An exposed phenylalanine, next to an aspartate on a helix, marks the site where this antibody Fv meets its target, the bacterial sulfurtransferase-like selenium metabolism protein YedF.

Target sequence: MEKEKQSVVNITSDKMGRGDDDLGGILMQSFVNTLIKLDPIPSKIIFYNSAVTLCIESSPVVDSLKELENKGVELLICGTCADFFDIKDKIGAGTISNMYTILETLNSADRVITP

Starting design: VH: QVQLLQSGAELVRPGSSVKISCKASGYTGSFLVIHWVKQRPGQGLEWIGQIFIGKGYIHYNGNFRDKATLTADKSSSTAYMHLSSLTSEDSAVYFCARLHYDIQVLDYWGQGTLVTVSA VL: DIQMTQSPASLSVSVGETVTITCRASENIHKNLIWYQQKQGKSPQLLVYAASNLADGVPSRFSGSGSGTQYSLKINSLQSEDFGSYYCQHSKTAVRTFGAGTKLEIK

Predicted complex (target, then binder):
């Protein structure tokens, strides 16, 4: 029986890296849009802090996130963060979760990718 | 440990207003989230709204948008709820409660503030 | 708004019995379901979070279950301190609706 490695992507901001915010926003969009091409595809993606805004229906990456969800990737959204940014009622992809589930997910992963 | 101390009972006349306080202790962070809940005598719990002490959104139950106004004083870790144009329907115990960030629950509750609206 | 339908409204039972309280959401809430206990004249106390996880200090005779729109709280071998009211609440949307409550009374 072949065991598959489980990769979890931990997205902690709507911007990839520190420096220029406009470039960071573009890089994060490119990162999310490219995730479908990984082999193996990640099993779960976590969003907290400003990263939760990537999951709203009007997000430029929402179609990529929906495609990942359709392929079985679980998208976990920090509930308190979604309240803070007022996006709970605007979610286009992903499911409201909690810190216990998020930490359990990170702790049980074979690999964690943080962009 | 977190403690929430609410202001004392109020006996008020119809048409007046009241301001209830909820002081948190045991916190050291920049953000505190307080929820408000109404319970009329012999009835169930009704969610009023939430406020982030510091930066963030204030969210209201639509039924309370014209009744309740939530404010806060970050320096004293105190949340306030102002109830306006009081009627007998506003006679209730009002609770504040802390949001536990980790698990999205109301884990510490104040003792409740009884508001009695009487002619 | 998500409506939470809680049943039964009241229940008269004896110490030692097993009870089940149900809560139905008007849409899928993805286990974002919380149970509270409220004793007469007191503030509510957390029992269960995320549908099935017991809060610290809650006796193991309590258990939560469910998914989608249908959730339950079960109390095995009821004790005298368990009488009071029980409420479910969802946390899926910004407005957090409570169920109407279940009053658990001694028979």
């Amino acid at each position: 029986m072949e065991k598959e490695k489980q990769s979890v992507v931990n997205i902690t901001s709507d911007k990839m890296g520190r420096g220029d915010d406009d470039l960071g926003g573009i890089l994060m969009q490119s990162f999310v849009n490219t995730l479908i091409k990984l082999d193996p595809i990640p099993s779960k993606i976590i969003f907290y802090n400003s990263a939760v805004t990537l999951c709203i229906e009007s997000s430029p990456v929402v179609d990529s996130l929906k495609e990942l969800e359709n392929k079985g990737v679980e998208l976990l959204i920090c509930g308190t963060c979604a309240d803070f940014f007022d996006i709970k009622d605007k979610i286009g992809a992903g499911t409201i979760s909690n810190m216990y589930t998020i930490l359990e997910t990170l702790n049980s992963a074979d690999r964690v990718i943080t962009p | 440990q977190v403690q929430l101390l609410q202001s004392g009972a109020e006996l008020v006349r119809p048409g007046s207003s009241v301001k209830i306080s909820c002081k948190a202790s045991g916190y050291t962070g920049s953000f505190l989230v307080i929820h408000w809940v109404k319970q009329r005598p012999g009835q169930g719990l009704e969610w009023i709204g939430q406020i982030f002490i510091g930066k963030g959104y204030i969210h209201y139950n639509g039924n309370f948008r014209d009744k309740a106004t939530l404010t806060a004083d970050k320096s004293s870790s105190t949340a306030y709820m102002h109830l306006s144009s009081l009627t007998s329907e506003d006679s209730a115990v009002y609770f504040c409660a802390r949001l536990h960030y980790d698990i999205q629950v109301l884990d510490y509750w104040g003792q409740g503030t009884l508001v009695t609206v009487s002619a | 708004d998500i409506q939470m339908t809680q049943s039964p409204a009241s229940l008269s039972v004896s110490v030692g019995e097993t009870v089940t309280i149900t809560c139905r959401a008007s849409e899928n809430i993805h286990k974002n379901l919380i149970w509270y206990q409220q004793k007469q004249g007191k503030s509510p106390q957390l029992l269960v979070y995320a549908a099935s996880n017991l809060a610290d200090g809650v006796p193991s005779r309590f258990s939560g279950s469910g998914s989608g729109t249908q959730y339950s709280l079960k109390i095995n071998s009821l004790q005298s301190e368990d009488f009071g009211s029980y409420y479910c609440q969802h946390s899926k949307t910004a407005v957090r609706t409570f169920g109407a409550g279940t009053k658990l009374e001694i028979k």

Every structure and binding outcome here is computed rather than measured. Antibody residues carry H: (heavy) or L: (light) and are numbered sequentially along each chain; target residues have no prefix.

Initially, CDR-H2 covers Asp83 through Asp86, CDR-H3 meets Thr80 and Met99, and the light chain reaches Asp83, Lys88, Thr95 and Ile96. Each variant is made from and compared with the reference, the best design so far.

## Variant 1

Problem: What happens on changing H:tyrosine 101 to histidine and L:lysine 92 to tryptophan?

Solution: Binding is predicted to weaken greatly. In CDR-H3, H:Tyr101 rests on Thr80 and hydrogen-bonds to it through its own backbone, while L:Lys92 in CDR-L3 grazes Lys88 and Ile96. The variant cannot be placed reliably, and neither edit can be singled out.

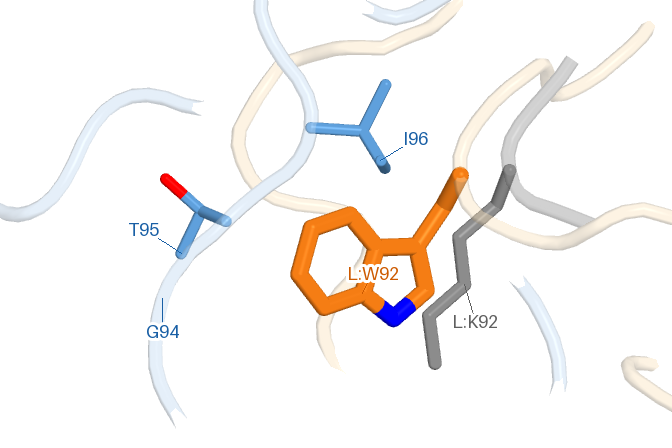
L:lysine 92 to tryptophan near Thr95 and Ile96, with the old side chain gray, the new one orange and target residues blue. Dashes in these pictures mark polar contacts in a single prediction; some don't hold up in repeat predictions, and the text doesn't count them.

## Variant 2

Problem: How do L:tyrosine 49 to aspartate and L:threonine 93 to valine fare?

Solution: This variant is far less likely to bind, by the model. Framework residue L:Tyr49 only brushes Tyr100, as L:Thr93 in CDR-L3 does Lys88 and Asp89. Such faint contacts do not explain why no dependable complex emerges.

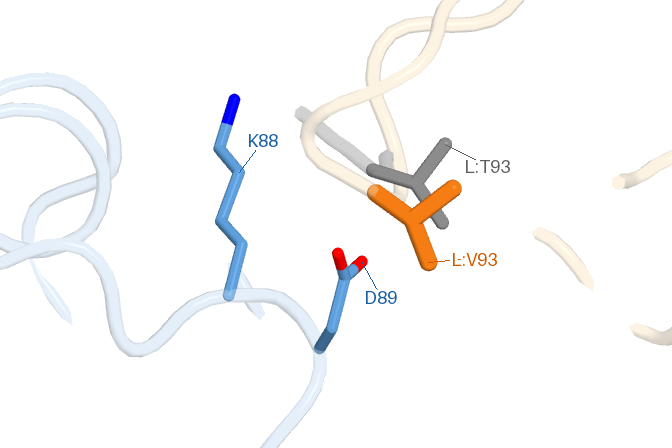
L:threonine 93 to valine beside Lys88 and Asp89.

## Variant 3

Problem: What about H:glutamine 50 to arginine with L:lysine 92 to tryptophan?

Solution: Predicted binding falls sharply. H:Gln50 in CDR-H2 lies just within reach of Asp83, yet offering that acid an arginine yields no trustworthy complex. The bulky tryptophan, shared with variant 1, is a suspect but is never tested alone.

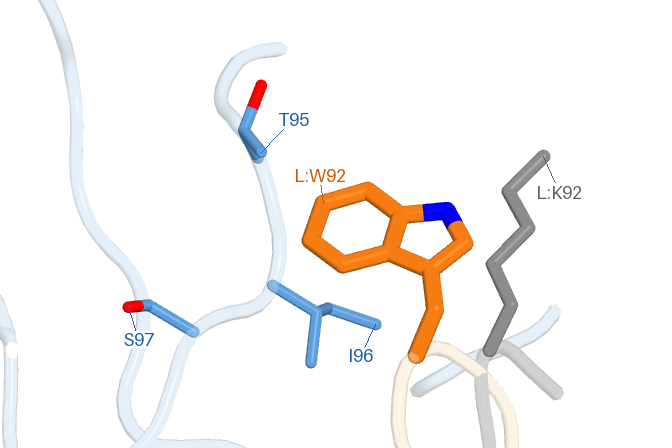
L:lysine 92 to tryptophan alongside Thr95, Ile96 and Ser97.

## Variant 4

Problem: What follows from H:phenylalanine 52 to tyrosine and H:tyrosine 57 to histidine?

Solution: These CDR-H2 edits are predicted to strengthen binding, and both enter the reference. H:Tyr52 keeps a ring against Asp83 and Phe84. H:His57 gives up the old tyrosine's contacts with Phe84 and Phe85, stays against Asp86 and hydrogen-bonds to the Asp83 backbone.

H:Gln50 also gains a hydrogen bond to Asp83, although those from H:Gln104 to Thr80 and L:Ser91 to Lys88 disappear. Better polar pairing around Asp83 may explain the pair's advantage.

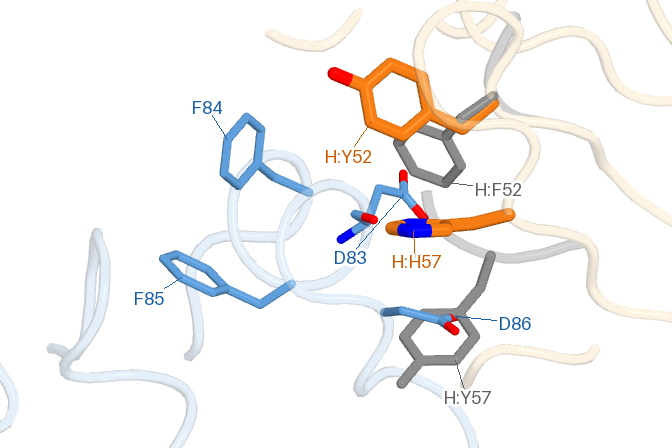
H:phenylalanine 52 to tyrosine and H:tyrosine 57 to histidine, with Asp83 through Asp86.

## Variant 5

Problem: How does binding respond to H:histidine 59 to tryptophan and L:histidine 30 to arginine?

Solution: It is predicted to become much weaker. In the reference, H:His59 in CDR-H2 lies against Lys88 and Asp89, and L:His30 in CDR-L1 against Thr95. Either larger replacement might crowd its site, but the variant's position is too uncertain to tell.

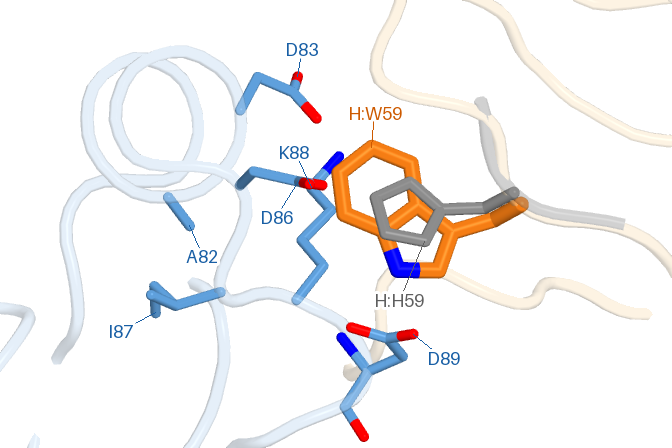
H:histidine 59 to tryptophan near Asp86, Lys88 and Asp89.

## Variant 6

Problem: What comes of H:phenylalanine 31 to serine and H:tyrosine 52 to valine?

Solution: By the model, binding becomes far less likely. The edits remove a CDR-H1 ring from Thr80 and a CDR-H2 ring from Asp83 and Phe84, leaving no reliable fit. Small side chains probably cover this helix poorly, though either edit could be responsible.

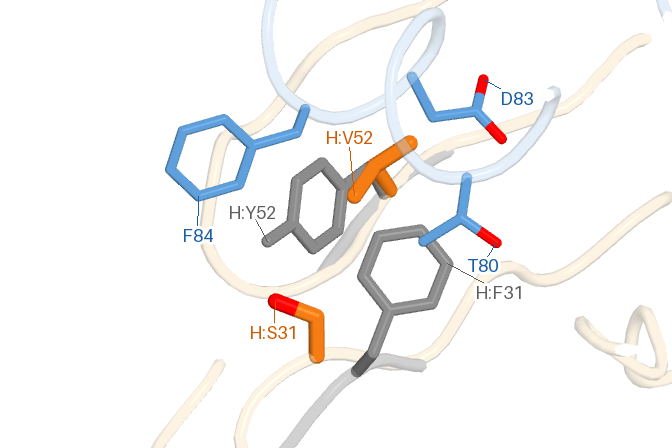
H:phenylalanine 31 to serine and H:tyrosine 52 to valine, with Thr80, Asp83 and Phe84.

## Variant 7

Problem: What does L:asparagine 32 to arginine do?

Solution: This edit alone is predicted to weaken binding severely. L:Asn32 in CDR-L1 skims Thr95 through Asn98. A long, charged arginine may lack room so near the target's strand, though no credible complex is available to confirm it.

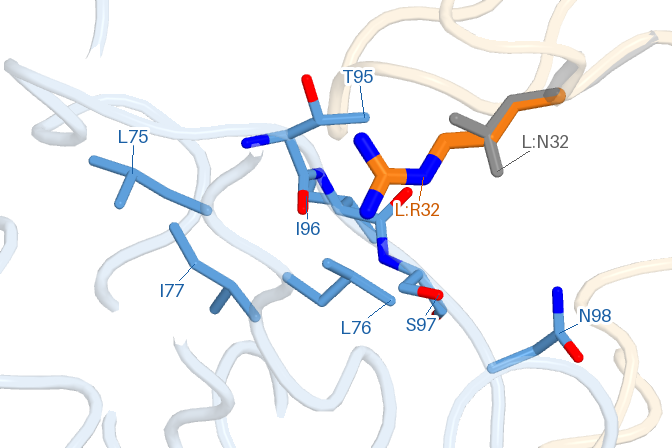
L:asparagine 32 to arginine beside Thr95 through Asn98.

## Variant 8

Problem: How do H:phenylalanine 31 to valine and L:alanine 94 to leucine perform?

Solution: Modelled binding drops steeply. In the reference, H:Phe31 covers Thr80 and L:Ala94 in CDR-L3 sits against Lys88; the variant's contacts are unresolved. Losing the ring, as in variant 6, or crowding Lys88 could account for this.

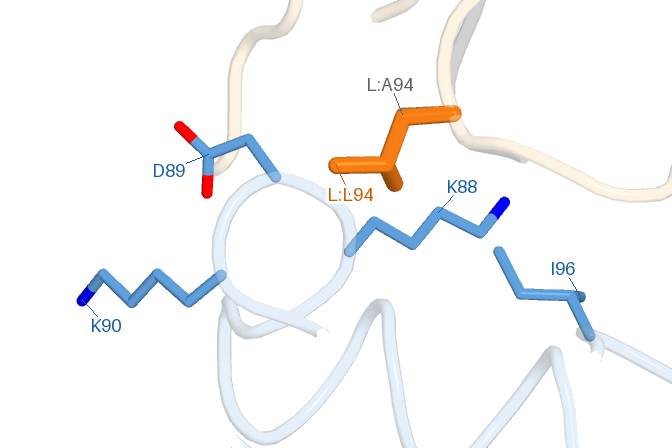
L:alanine 94 to leucine near Lys88 and Asp89.

## Variant 9

Problem: What results from L:tyrosine 49 to leucine and L:lysine 92 to tyrosine?

Solution: The variant is less likely to bind, by the model. Leucine preserves the contact with Tyr100. L:Tyr92 leans on Ile96 but loses the lysine's contact with Thr95 and its backbone-to-backbone hydrogen bond with Ile96. H:Gln50 and H:His57 also lose their bonds to Asp83, which new hydrogen bonds from H:Gln104 apparently cannot offset.

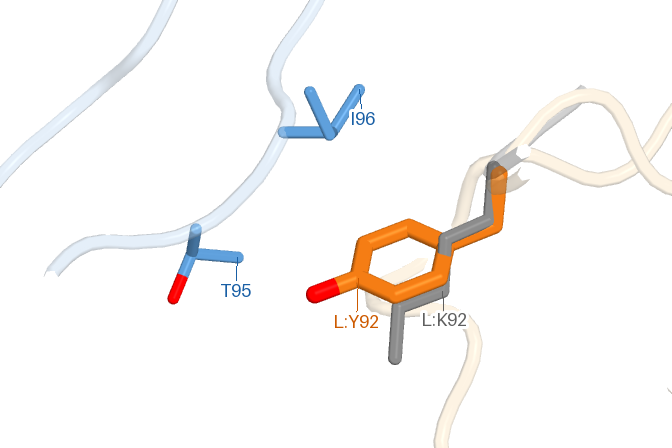
L:lysine 92 to tyrosine with Thr95 and Ile96.

## Variant 10

Problem: What about L:lysine 92 to glutamine on its own?

Solution: A large loss of binding is predicted, with no dependable placement. Glutamine could in principle keep the backbone bond to Ile96, so lysine's charge or its long stem against Thr95 probably matters.

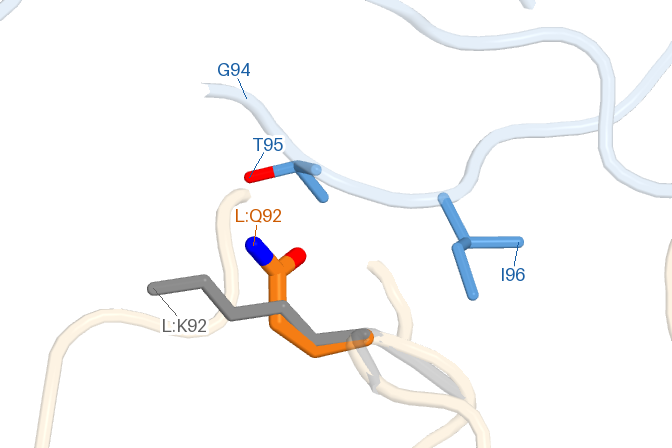
L:lysine 92 to glutamine beside Gly94, Thr95 and Ile96.

## Variant 11

Problem: How does L:asparagine 53 to valine fare?

Solution: Binding is predicted to strengthen, and this becomes the reference. In CDR-L2, asparagine both touches and hydrogen-bonds to Tyr100, whereas valine only touches it. A nonpolar side chain can suit an aromatic ring, but the contacts offer no clear reason for a gain.

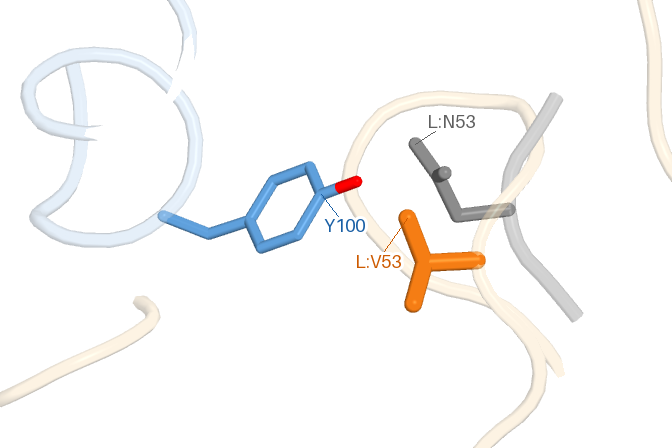
L:asparagine 53 to valine next to Tyr100.

## Variant 12

Problem: What happens with H:histidine 59 to tyrosine and H:tyrosine 101 to lysine?

Solution: The model finds binding more likely, and both edits are carried forward. H:His59 hydrogen-bonds to Asp86 and Asp89. The longer tyrosine keeps the Asp86 bond, trades the other for bonds to the Ile87 and Lys88 backbone, and lies along Lys88 and Asp89.

H:Lys101 no longer rests on Thr80 but keeps its own backbone bond to it, and L:Arg96 is no longer close to the like-charged Lys88. Tyrosine's reach into the loop is a plausible cause, but the edits are not separated.

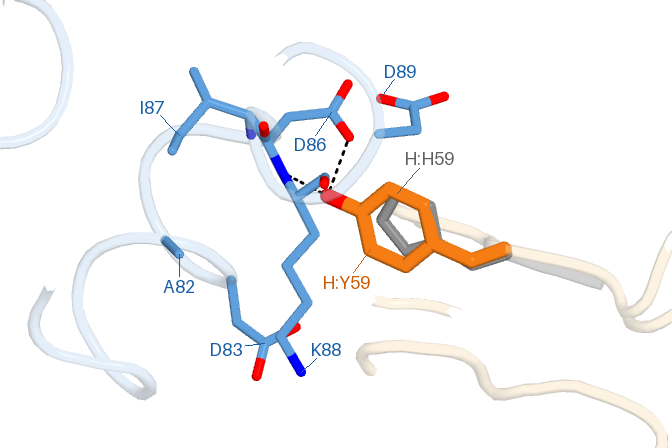
H:histidine 59 to tyrosine with Asp86 through Asp89.

## Variant 13

Problem: What is the effect of H:lysine 55 to glycine?

Solution: It is predicted to weaken binding. This CDR-H2 lysine lies against Phe84, probably through its hydrocarbon stem, while glycine makes no lasting contact. H:Tyr59 also loses its bond to the Ile87 backbone, perhaps because the antibody loop loosens.

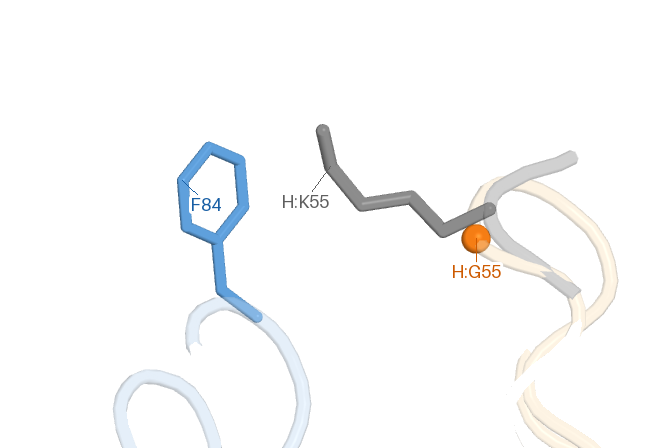
H:lysine 55 to glycine beside Phe84.

## Variant 14

Problem: What follows from reverting L:valine 53 to asparagine?

Solution: Predicted binding is essentially unchanged, so the reference keeps valine. Asparagine restores the hydrogen bond to Tyr100, and H:Asp102 gains a backbone bond with that residue. Valine's advantage in variant 11 therefore seems to depend on the surrounding design.

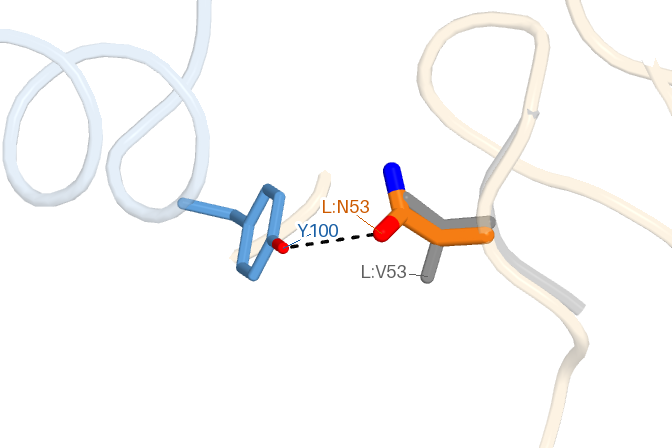
L:valine 53 to asparagine next to Tyr100.

## Variant 15

Problem: How do H:histidine 57 to arginine and L:alanine 94 to aspartate perform?

Solution: Together they are predicted to weaken binding greatly. Arginine still touches Asp86 but lacks histidine's bond to the Asp83 backbone. Aspartate keeps alanine's contact with Lys88 but also meets Asp89, where like charges may repel. Either could contribute.

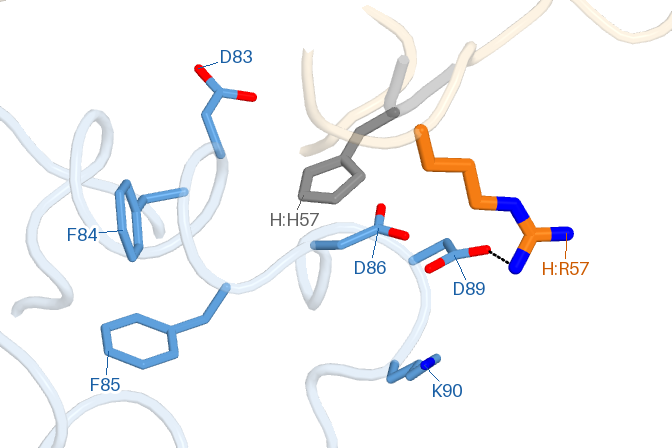
H:histidine 57 to arginine near Asp83 through Asp86.

## Variant 16

Problem: What does L:histidine 30 to alanine do?

Solution: Binding becomes less likely, by the model. Histidine hydrogen-bonds to Glu74 and rests against it and Thr95. Alanine scarcely reaches Glu74, suggesting that this position needs both length and a polar group.

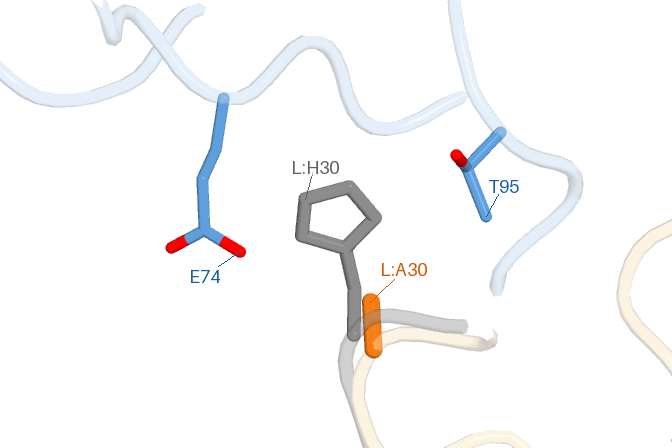
L:histidine 30 to alanine with Glu74 and Thr95.

## The final design

The best design is variant 12, predicted to bind far better than the start, with a confidently modelled interface. It carries H:Tyr52, H:His57, H:Tyr59, H:Lys101 and L:Val53.

Final sequence: VH: QVQLLQSGAELVRPGSSVKISCKASGYTGSFLVIHWVKQRPGQGLEWIGQIYIGKGHIYYNGNFRDKATLTADKSSSTAYMHLSSLTSEDSAVYFCARLHKDIQVLDYWGQGTLVTVSA VL: DIQMTQSPASLSVSVGETVTITCRASENIHKNLIWYQQKQGKSPQLLVYAASVLADGVPSRFSGSGSGTQYSLKINSLQSEDFGSYYCQHSKTAVRTFGAGTKLEIK

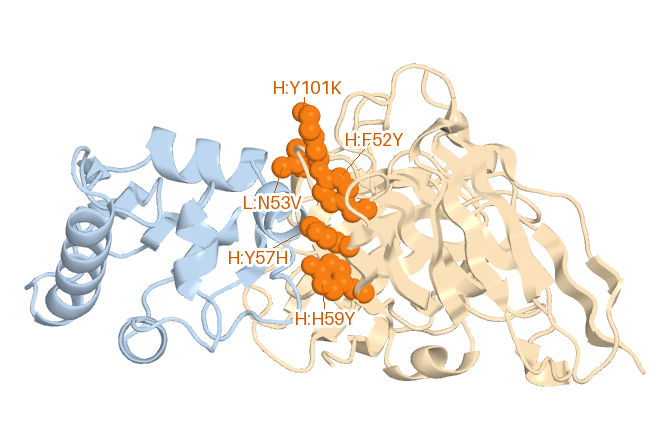
The whole final complex, with the target pale blue, the antibody pale orange and side chains that differ from the start as orange spheres.

## What this target wants

The predictions favor covering the Thr80 to Phe84 helix with rings at H:31 and H:52 and a long side chain at H:55. Around Asp83 and the following loop, they favor hydrogen-bonding partners: glutamine at H:50, histidine at H:57 and tyrosine at H:59. CDR-H3 holds Thr80 and Met99 through the backbone of H:101 and H:102.

On the light chain, they favor histidine at L:30 for Glu74, lysine at L:92 along Thr95 and Ile96, and tyrosine at L:49 with either valine or asparagine at L:53 against Tyr100.

Single edits argue against arginine at L:32, glutamine at L:92, and trimming H:55 or L:30. Paired edits suggest, less firmly, avoiding small replacements for the rings, arginine at H:50 or H:57, aromatics at L:92, and bulk or negative charge at L:94.